# Designing a nanobody against outer membrane protein A

The target is outer membrane protein A from Gammaproteobacteria: MFGFDSVEPSQEFIDQLTEISSVLISYPQAQAKVVGHTDSTGSALYNQNISEHRAQAVVNKLIELGVTPTQLEWRGEGEFQPVADNNTAEGRAANRRVEITIPSFQFQE

The starting nanobody, numbered sequentially along its chain, is: EVQLVESGGGLVQPGGSLRLSCTTSTSISSLPRVGWYRQAPGKQRELVASIPKDGGPIYADSMKGRFTISRDNARNTVFLEMNNLTTEDTAVYYCNARLLLYPGLTLAYWGQGTQVTVSS

Computed backbone of the complex, before any changes:
Amino acid sequence: MFGFDSVEPSQEFIDQLTEISSVLISYPQAQAKVVGHTDSTGSALYNQNISEHRAQAVVNKLIELGVTPTQLEWRGEGEFQPVADNNTAEGRAANRRVEITIPSFQFQE
Amino acid sequence: EVQLVESGGGLVQPGGSLRLSCTTSTSISSLPRVGWYRQAPGKQRELVASIPKDGGPIYADSMKGRFTISRDNARNTVFLEMNNLTTEDTAVYYCNARLLLYPGLTLAYWGQGTQVTVSS
Repeated sequence: MFGFDSVEPSQEFIDQLTEISSVLISYPQAQAKVVGHTDSTGSALYNQNISEHRAQAVVNKLIELGVTPTQLEWRGEGEFQPVADNNTAEGRAANRRVEITIPSFQFQE
Repeated sequence: EVQLVESGGGLVQPGGSLRLSCTTSTSISSLPRVGWYRQAPGKQRELVASIPKDGGPIYADSMKGRFTISRDNARNTVFLEMNNLTTEDTAVYYCNARLLLYPGLTLAYWGQGTQVTVSS
């Protein structure tokens, strides 16, 4: 979980990453795109930096869990890719997120 | 596994309308949020509309009043009705689904996209 201005994930968040890491380790050809996001509070430059740091934190944890760095790419999208209403507290919380896409993994549930 | 297949794109004249469809391989009622994004040549992908499992849709400001997102849970389909189209709406439109694994951690699924071209 990411609070306002936070880049550090909780232990429960890290436990979810462990499941993702096991898939990436088992399938060395899989690629994961890790994209960080913010709500609309603050400047665009600040939010770009925070979103990048969120993505980096997730990537760093996946590497600590055993994932090869060449399987990972990351970026920040700042505030510009909302999924929820930035005018509500609930929407802003939903926008403060990291999204992971593993295209090859989508076929192997 | 979640697969998303878009359809309904094509060529349309300015002022015209199109209805895009996105069929999901998983029951859409289990997906917390589905939506539509678009990407014009040389531009970043942008939100068009998003609709949660429970609640009302959100729209990018430039699409309000012209576009309508809806979901048909029985058919596992998300729709985007686009009206009063202009050439600035020309883009590849992507269906998207998000699975919330934990607050702040989302697994995202994307379709391959469908081309919408607005041209006279």

All structures here are computed rather than measured, and every effect on binding is a judgment drawn from how a structure prediction model rates the interface.

## The binder's CDR loops

Step 1 puts arginine in place of Leu101, valine in place of Tyr102 and arginine in place of Gly104, all in the binder's CDR3. The variant ranks worse than the start. Neither design docks reliably in the model, so contacts cannot explain the difference.

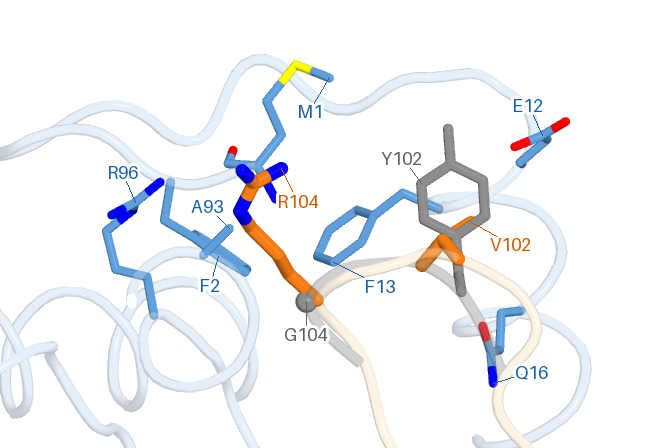
Arginine in place of Gly104 and valine in place of Tyr102, with old side chains gray, new ones orange and target residues, including Phe13 and Arg96, blue. Throughout, dashed lines are the polar contacts of just the one model drawn; the discussion ignores those that don't recur across predictions.

Step 2, with glutamine in place of Tyr102 and leucine in place of Tyr109 in CDR3, also ranks worse. Two aromatic rings are gone, but there is no dependable binding geometry in which to interpret their loss.

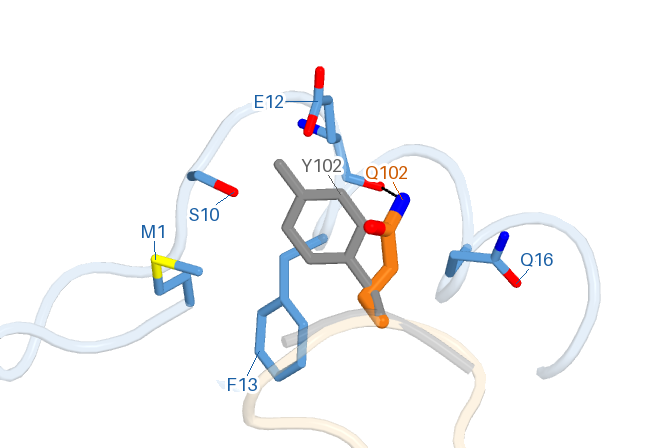
Glutamine in place of Tyr102, with target Glu12, Phe13 and Gln16.

Step 3 tries threonine in place of Arg33 in CDR1 and glycine in place of Leu105 in CDR3. The pair is expected to hurt, although the binder's placement, and hence the cause, remains uncertain.

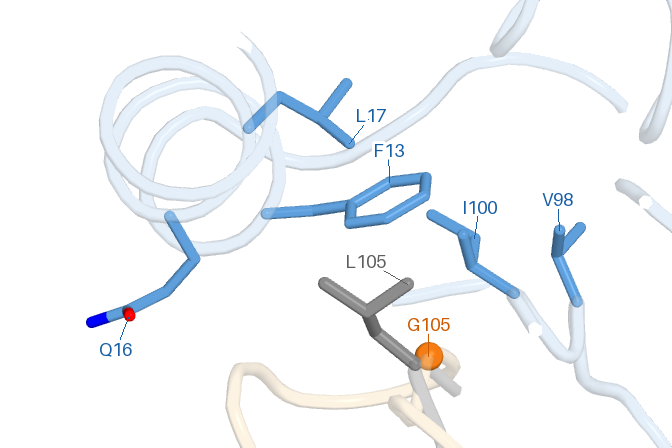
Glycine in place of Leu105, with target Phe13, Leu17 and Ile100.

In step 4, methionine in place of Ile58 in CDR2 and lysine in place of Arg98 in CDR3 leave the ranking about the same. These conservative mutations produce no reliable docking, and the starting design remains the current lead.

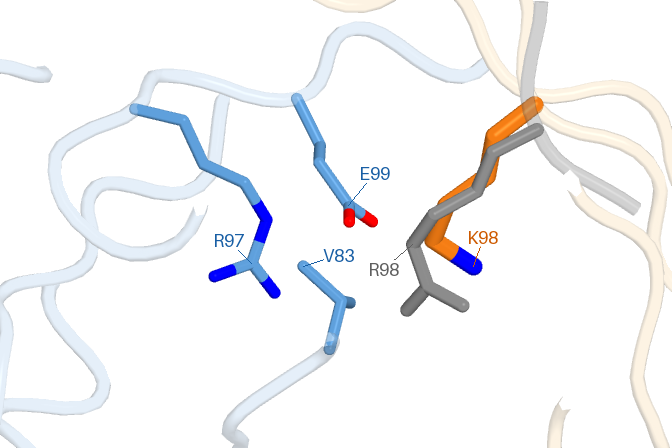
Lysine in place of Arg98, with target Val83, Arg97 and Glu99.

Step 5 introduces leucine in place of Pro32 in CDR1 and valine in place of Ala108 in CDR3. It ranks better and becomes the current lead. The model now places the binder with confidence: its Val108 rests against target Glu99 and Thr101 and forms a backbone hydrogen bond with target Ile100. Valine favors an extended backbone, which may help CDR3 pair with this target strand. Binder Leu32 has no consistent contact, but an indirect contribution cannot be excluded.

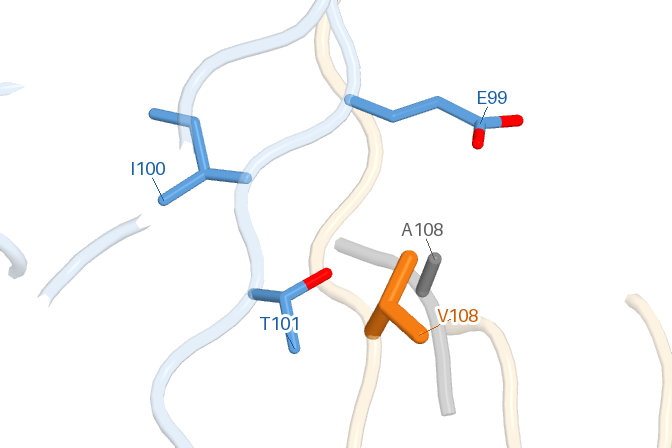
Valine in place of Ala108, with target Glu99, Ile100 and Thr101.

## CDR3 along the target's helix and strand

Step 6 places isoleucine in place of Tyr102 and leucine in place of Gly104, and ranks worse than the current lead. Binder residue 102 still meets Glu12, Phe13 and Gln16 on the target helix, and residue 104 keeps its backbone hydrogen bond to target Val98. However, the binder shifts, and its Pro103, Leu105 and Leu107 lose contact with target Met1, Leu17 and Ile20, respectively. Glycine permits backbone shapes that leucine resists, so an altered loop is a plausible cause.

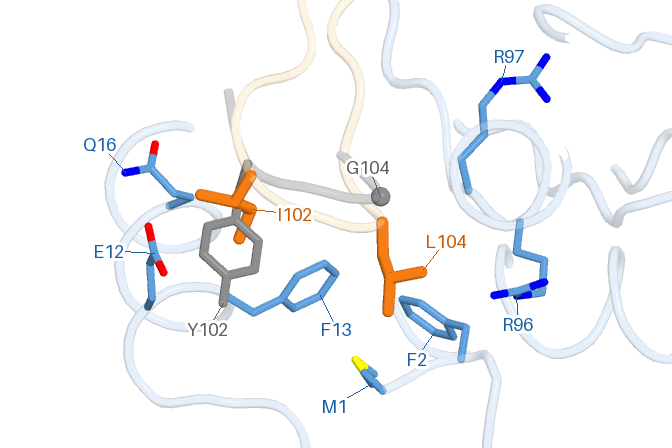
Isoleucine in place of Tyr102 and leucine in place of Gly104, with target Phe13, Gln16 and Arg96.

With lysine in place of Arg98 and valine in place of Thr106, both in CDR3, step 7 ranks far better, and both mutations are carried forward. Binder Lys98 preserves the salt bridge to target Glu99 and adds packing against it, despite lying near the positive charge of target Arg97. Binder Val106 retains the backbone bonds to target Val98 and Ile100 and the contact with Glu99, and now also touches Arg97. Elsewhere, binder Leu32 reaches target Val83. Exchanging threonine's hydroxyl for a methyl may suit the nonpolar stems of the strand's charged side chains. Lysine brings no evident gain in step 4, but that background differs, so the credit cannot be divided.

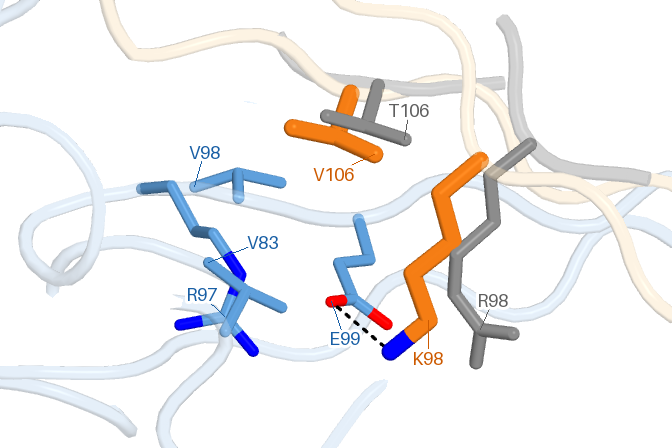
Valine in place of Thr106 and lysine in place of Arg98, with target Arg97, Val98 and Glu99.

Step 8 combines arginine in place of Lys98, isoleucine in place of Val106 and alanine in place of Val108. The set is predicted to be very harmful. The salt bridge and strand hydrogen bonds survive, but binder residue 98 loses its packing against target Glu99, residue 106 against Arg97, and residue 108 against Glu99, Ile100 and Thr101. CDR1 also lets go of target Val83, although binder Leu107 gains contact with target Ile100. Backbone pairing apparently needs well-fitted side chains around it.

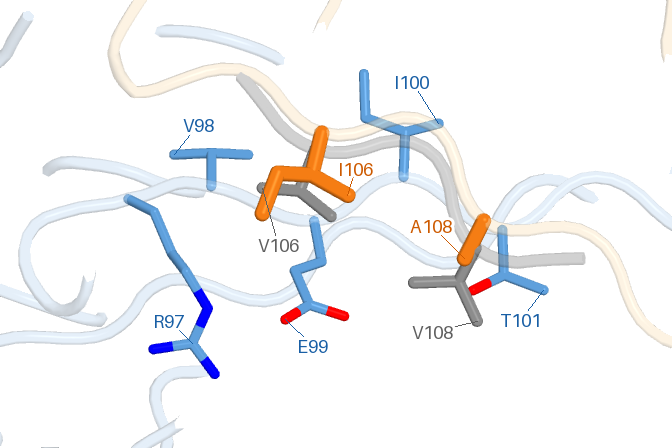
Isoleucine in place of Val106 and alanine in place of Val108, with target Arg97 through Thr101.

Threonine in place of Pro103 and leucine in place of Gly104 make step 9 rank far worse. In the current lead, these binder positions form backbone hydrogen bonds with target Met1 and Val98, respectively; the variant has no reliable placement. Proline and glycine often shape turns, so replacing both may disrupt the bend in CDR3.

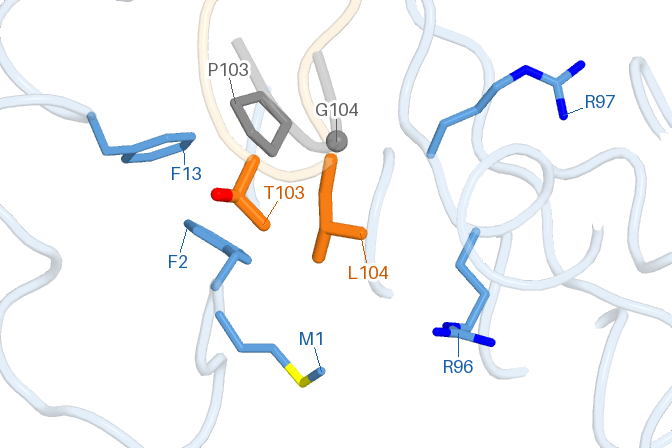
Leucine in place of Gly104 and threonine in place of Pro103, with target Met1, Phe2 and Arg96.

Step 10 tests phenylalanine in place of Lys98, isoleucine in place of Leu107 and leucine in place of Val108. Together they are expected to hurt greatly, and the docking becomes uncertain. Phenylalanine cannot reproduce the salt bridge to target Glu99, and leucine may fit the strand less well than valine. Binder Leu107 only grazes target Ile20 and Ile100 in the current lead, but any of the three mutations could contribute.

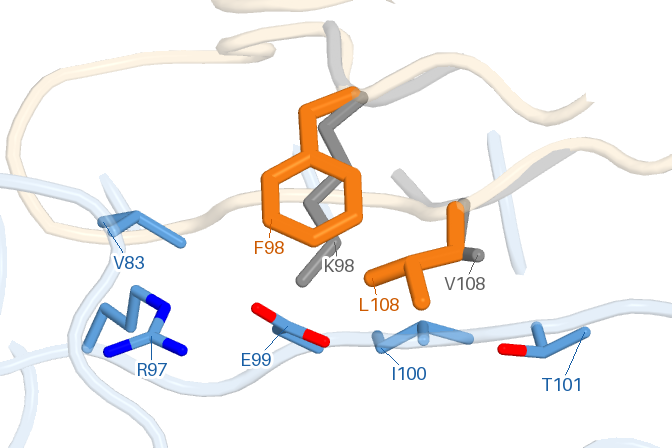
Leucine in place of Val108 and phenylalanine in place of Lys98, overlaid on the earlier design's pose, with target Arg97, Glu99 and Thr101.

## CDR1 and the tip of CDR3

Step 11 has aspartate in place of Arg33, alanine in place of Gly104 and phenylalanine in place of Leu105. It ranks far worse, with no dependable docking. In the current lead, binder Arg33 hydrogen-bonds to the backbone of target Val83, Gly104 pairs with target Val98, and Leu105 nestles among target Phe13, Gln16, Leu17 and Ile100. Reversed charge, a stiffer turn and added bulk are all possible causes.

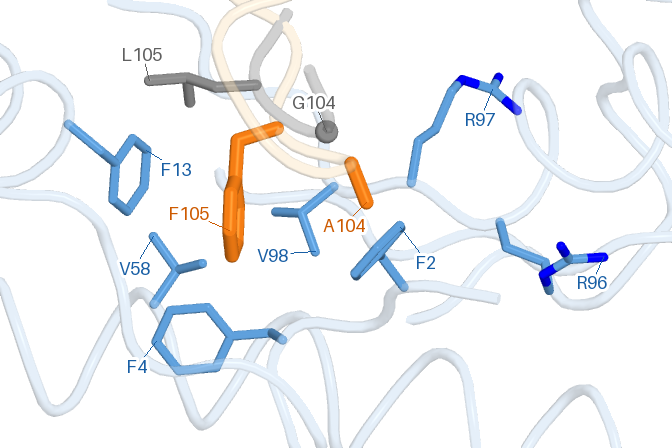
Phenylalanine in place of Leu105 and alanine in place of Gly104, with target Phe2, Phe13 and Val98.

In step 12, aspartate in place of Pro103 and tyrosine in place of Leu105 are predicted to be strongly harmful. Binder Asp103 keeps proline's contacts with target Met1 and adds a hydrogen bond. Binder Tyr105 still touches target Phe13 but trades Gln16, Leu17 and Ile100 for Phe2, Val58 and Val98. Binder Leu32 and Tyr102 lose target Val83 and Gln16, respectively, while Leu107 gains packing against target Ile100. The larger ring seems unable to sit where leucine does, and the new contacts do not compensate.

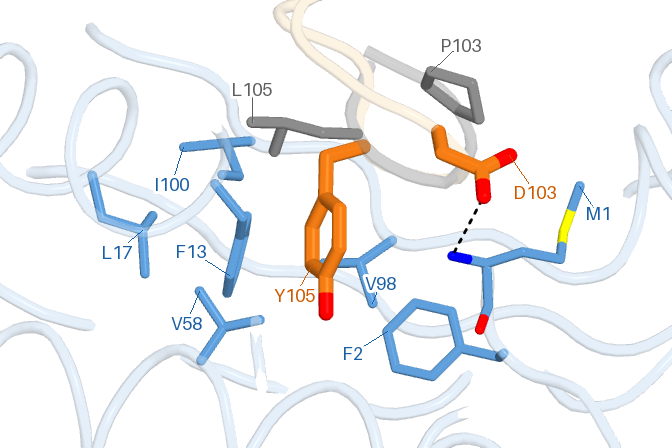
Tyrosine in place of Leu105 and aspartate in place of Pro103, with target Met1, Phe2, Phe13 and Val58.

Step 13 uses isoleucine in place of Arg33 and valine in place of Pro103. The pair is predicted to be roughly neutral and is not kept. Binder Ile33 makes no consistent contact, and Val103 only brushes target Phe13. The hydrogen bonds to target Val83 and Met1 disappear, suggesting that neither is essential.

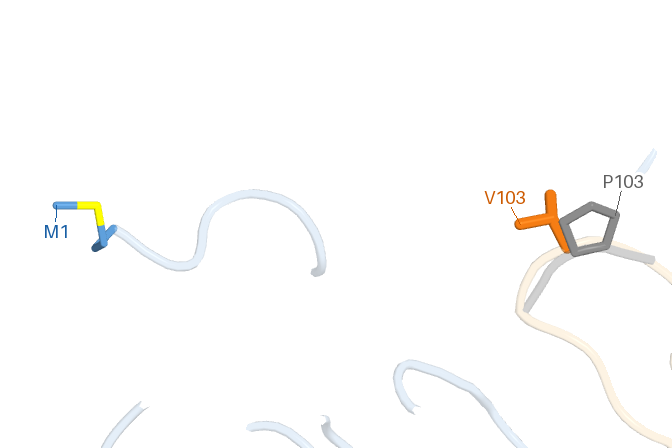
Valine in place of Pro103, with target Met1.

Step 14 brings together isoleucine in place of Arg33, valine in place of Tyr102 and methionine in place of Leu107. The combination is expected to help and becomes the current lead. Binder Ile33 exchanges arginine's hydrogen bond for nonpolar contact with Val83 in a target loop. Binder Val102 reaches the same target residues as tyrosine, Glu12, Phe13 and Gln16, while the flexible Met107 settles against target Ile100. Closer hydrophobic packing may explain the gain, though no mutation is tested alone.

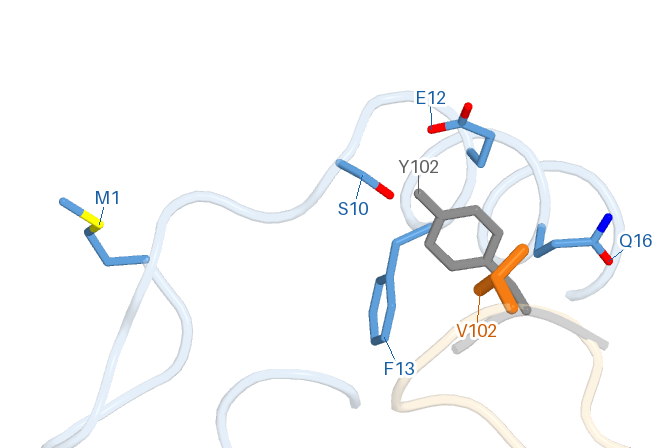
Valine in place of Tyr102, with target Glu12, Phe13 and Gln16.

Step 15, with histidine in place of Ile33 and threonine in place of Tyr109, ranks worse. Binder His33 fails to hold target Val83, and Met107 loses its packing against target Ile100. A polar ring may suit Val83 less well than isoleucine does. Binder residue 109 has no lasting target contact in either design, so any effect there is probably indirect.

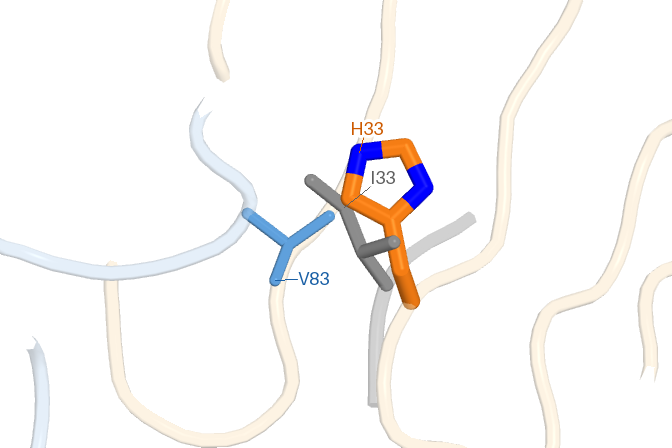
Histidine in place of Ile33, with target Val83.

Step 16 introduces asparagine in place of Leu101 and tyrosine in place of Leu105. The variant ranks far worse and cannot be placed with confidence. In the current lead, binder Leu101 lies against target Gln16, and Leu105 against target Phe13, Leu17 and Ile100. As in step 12, tyrosine may fit this hydrophobic patch poorly, although the polar asparagine could also be responsible.

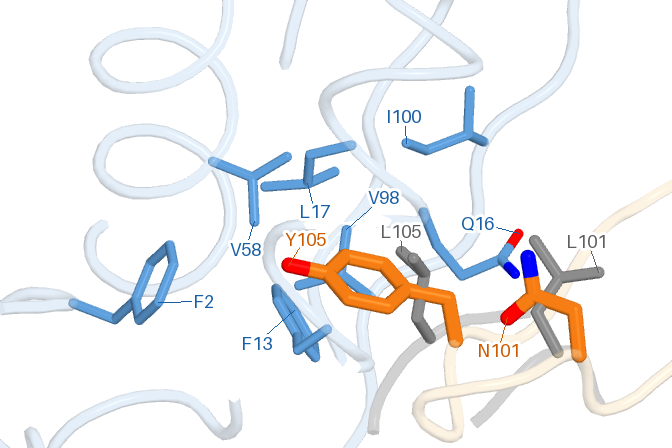
Tyrosine in place of Leu105 and asparagine in place of Leu101, overlaid on the earlier design's pose, with target Phe13, Gln16 and Leu17.

## The whole interface

The best design overall comes from step 14: EVQLVESGGGLVQPGGSLRLSCTTSTSISSLLIVGWYRQAPGKQRELVASIPKDGGPIYADSMKGRFTISRDNARNTVFLEMNNLTTEDTAVYYCNAKLLLVPGLVMVYWGQGTQVTVSS

It differs from the start by Leu32, Ile33, Lys98, Val102, Val106, Met107 and Val108. It ranks far better than the start, and its interface is predicted with confidence.

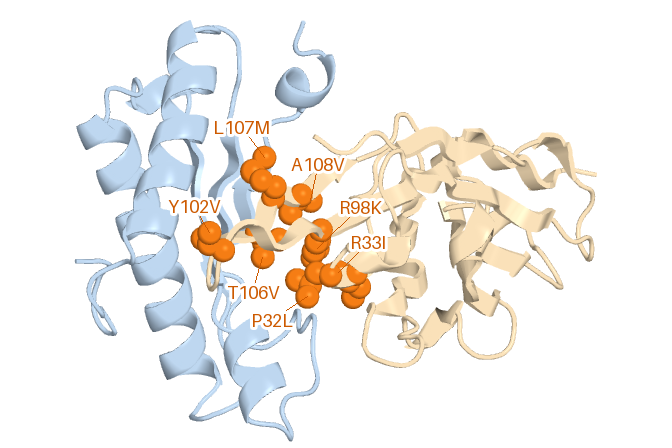
The final complex, with the target pale blue, the binder pale orange and side chains that differ from the start as orange spheres.

The predictions favor a CDR3 that pairs with the target strand at Val98 and Ile100, through the backbone of binder residues 104, 106 and 108. They favor glycine at 104, compact valines at 106 and 108, and lysine at 98 for a salt bridge to target Glu99.

Nonpolar binder side chains complete the modelled interface. Leu105 covers target Phe13, Leu17 and Ile100, with Met107 also against Ile100. Leu101 and Val102 meet the target helix, and Leu32 and Ile33 meet target Val83.

The predictions argue against replacing binder Gly104, putting glycine or an aromatic ring at 105, moving away from valine at 108, or removing the positive charge at 98. Because every step changes several residues, each of these preferences is an inference from combinations of mutations.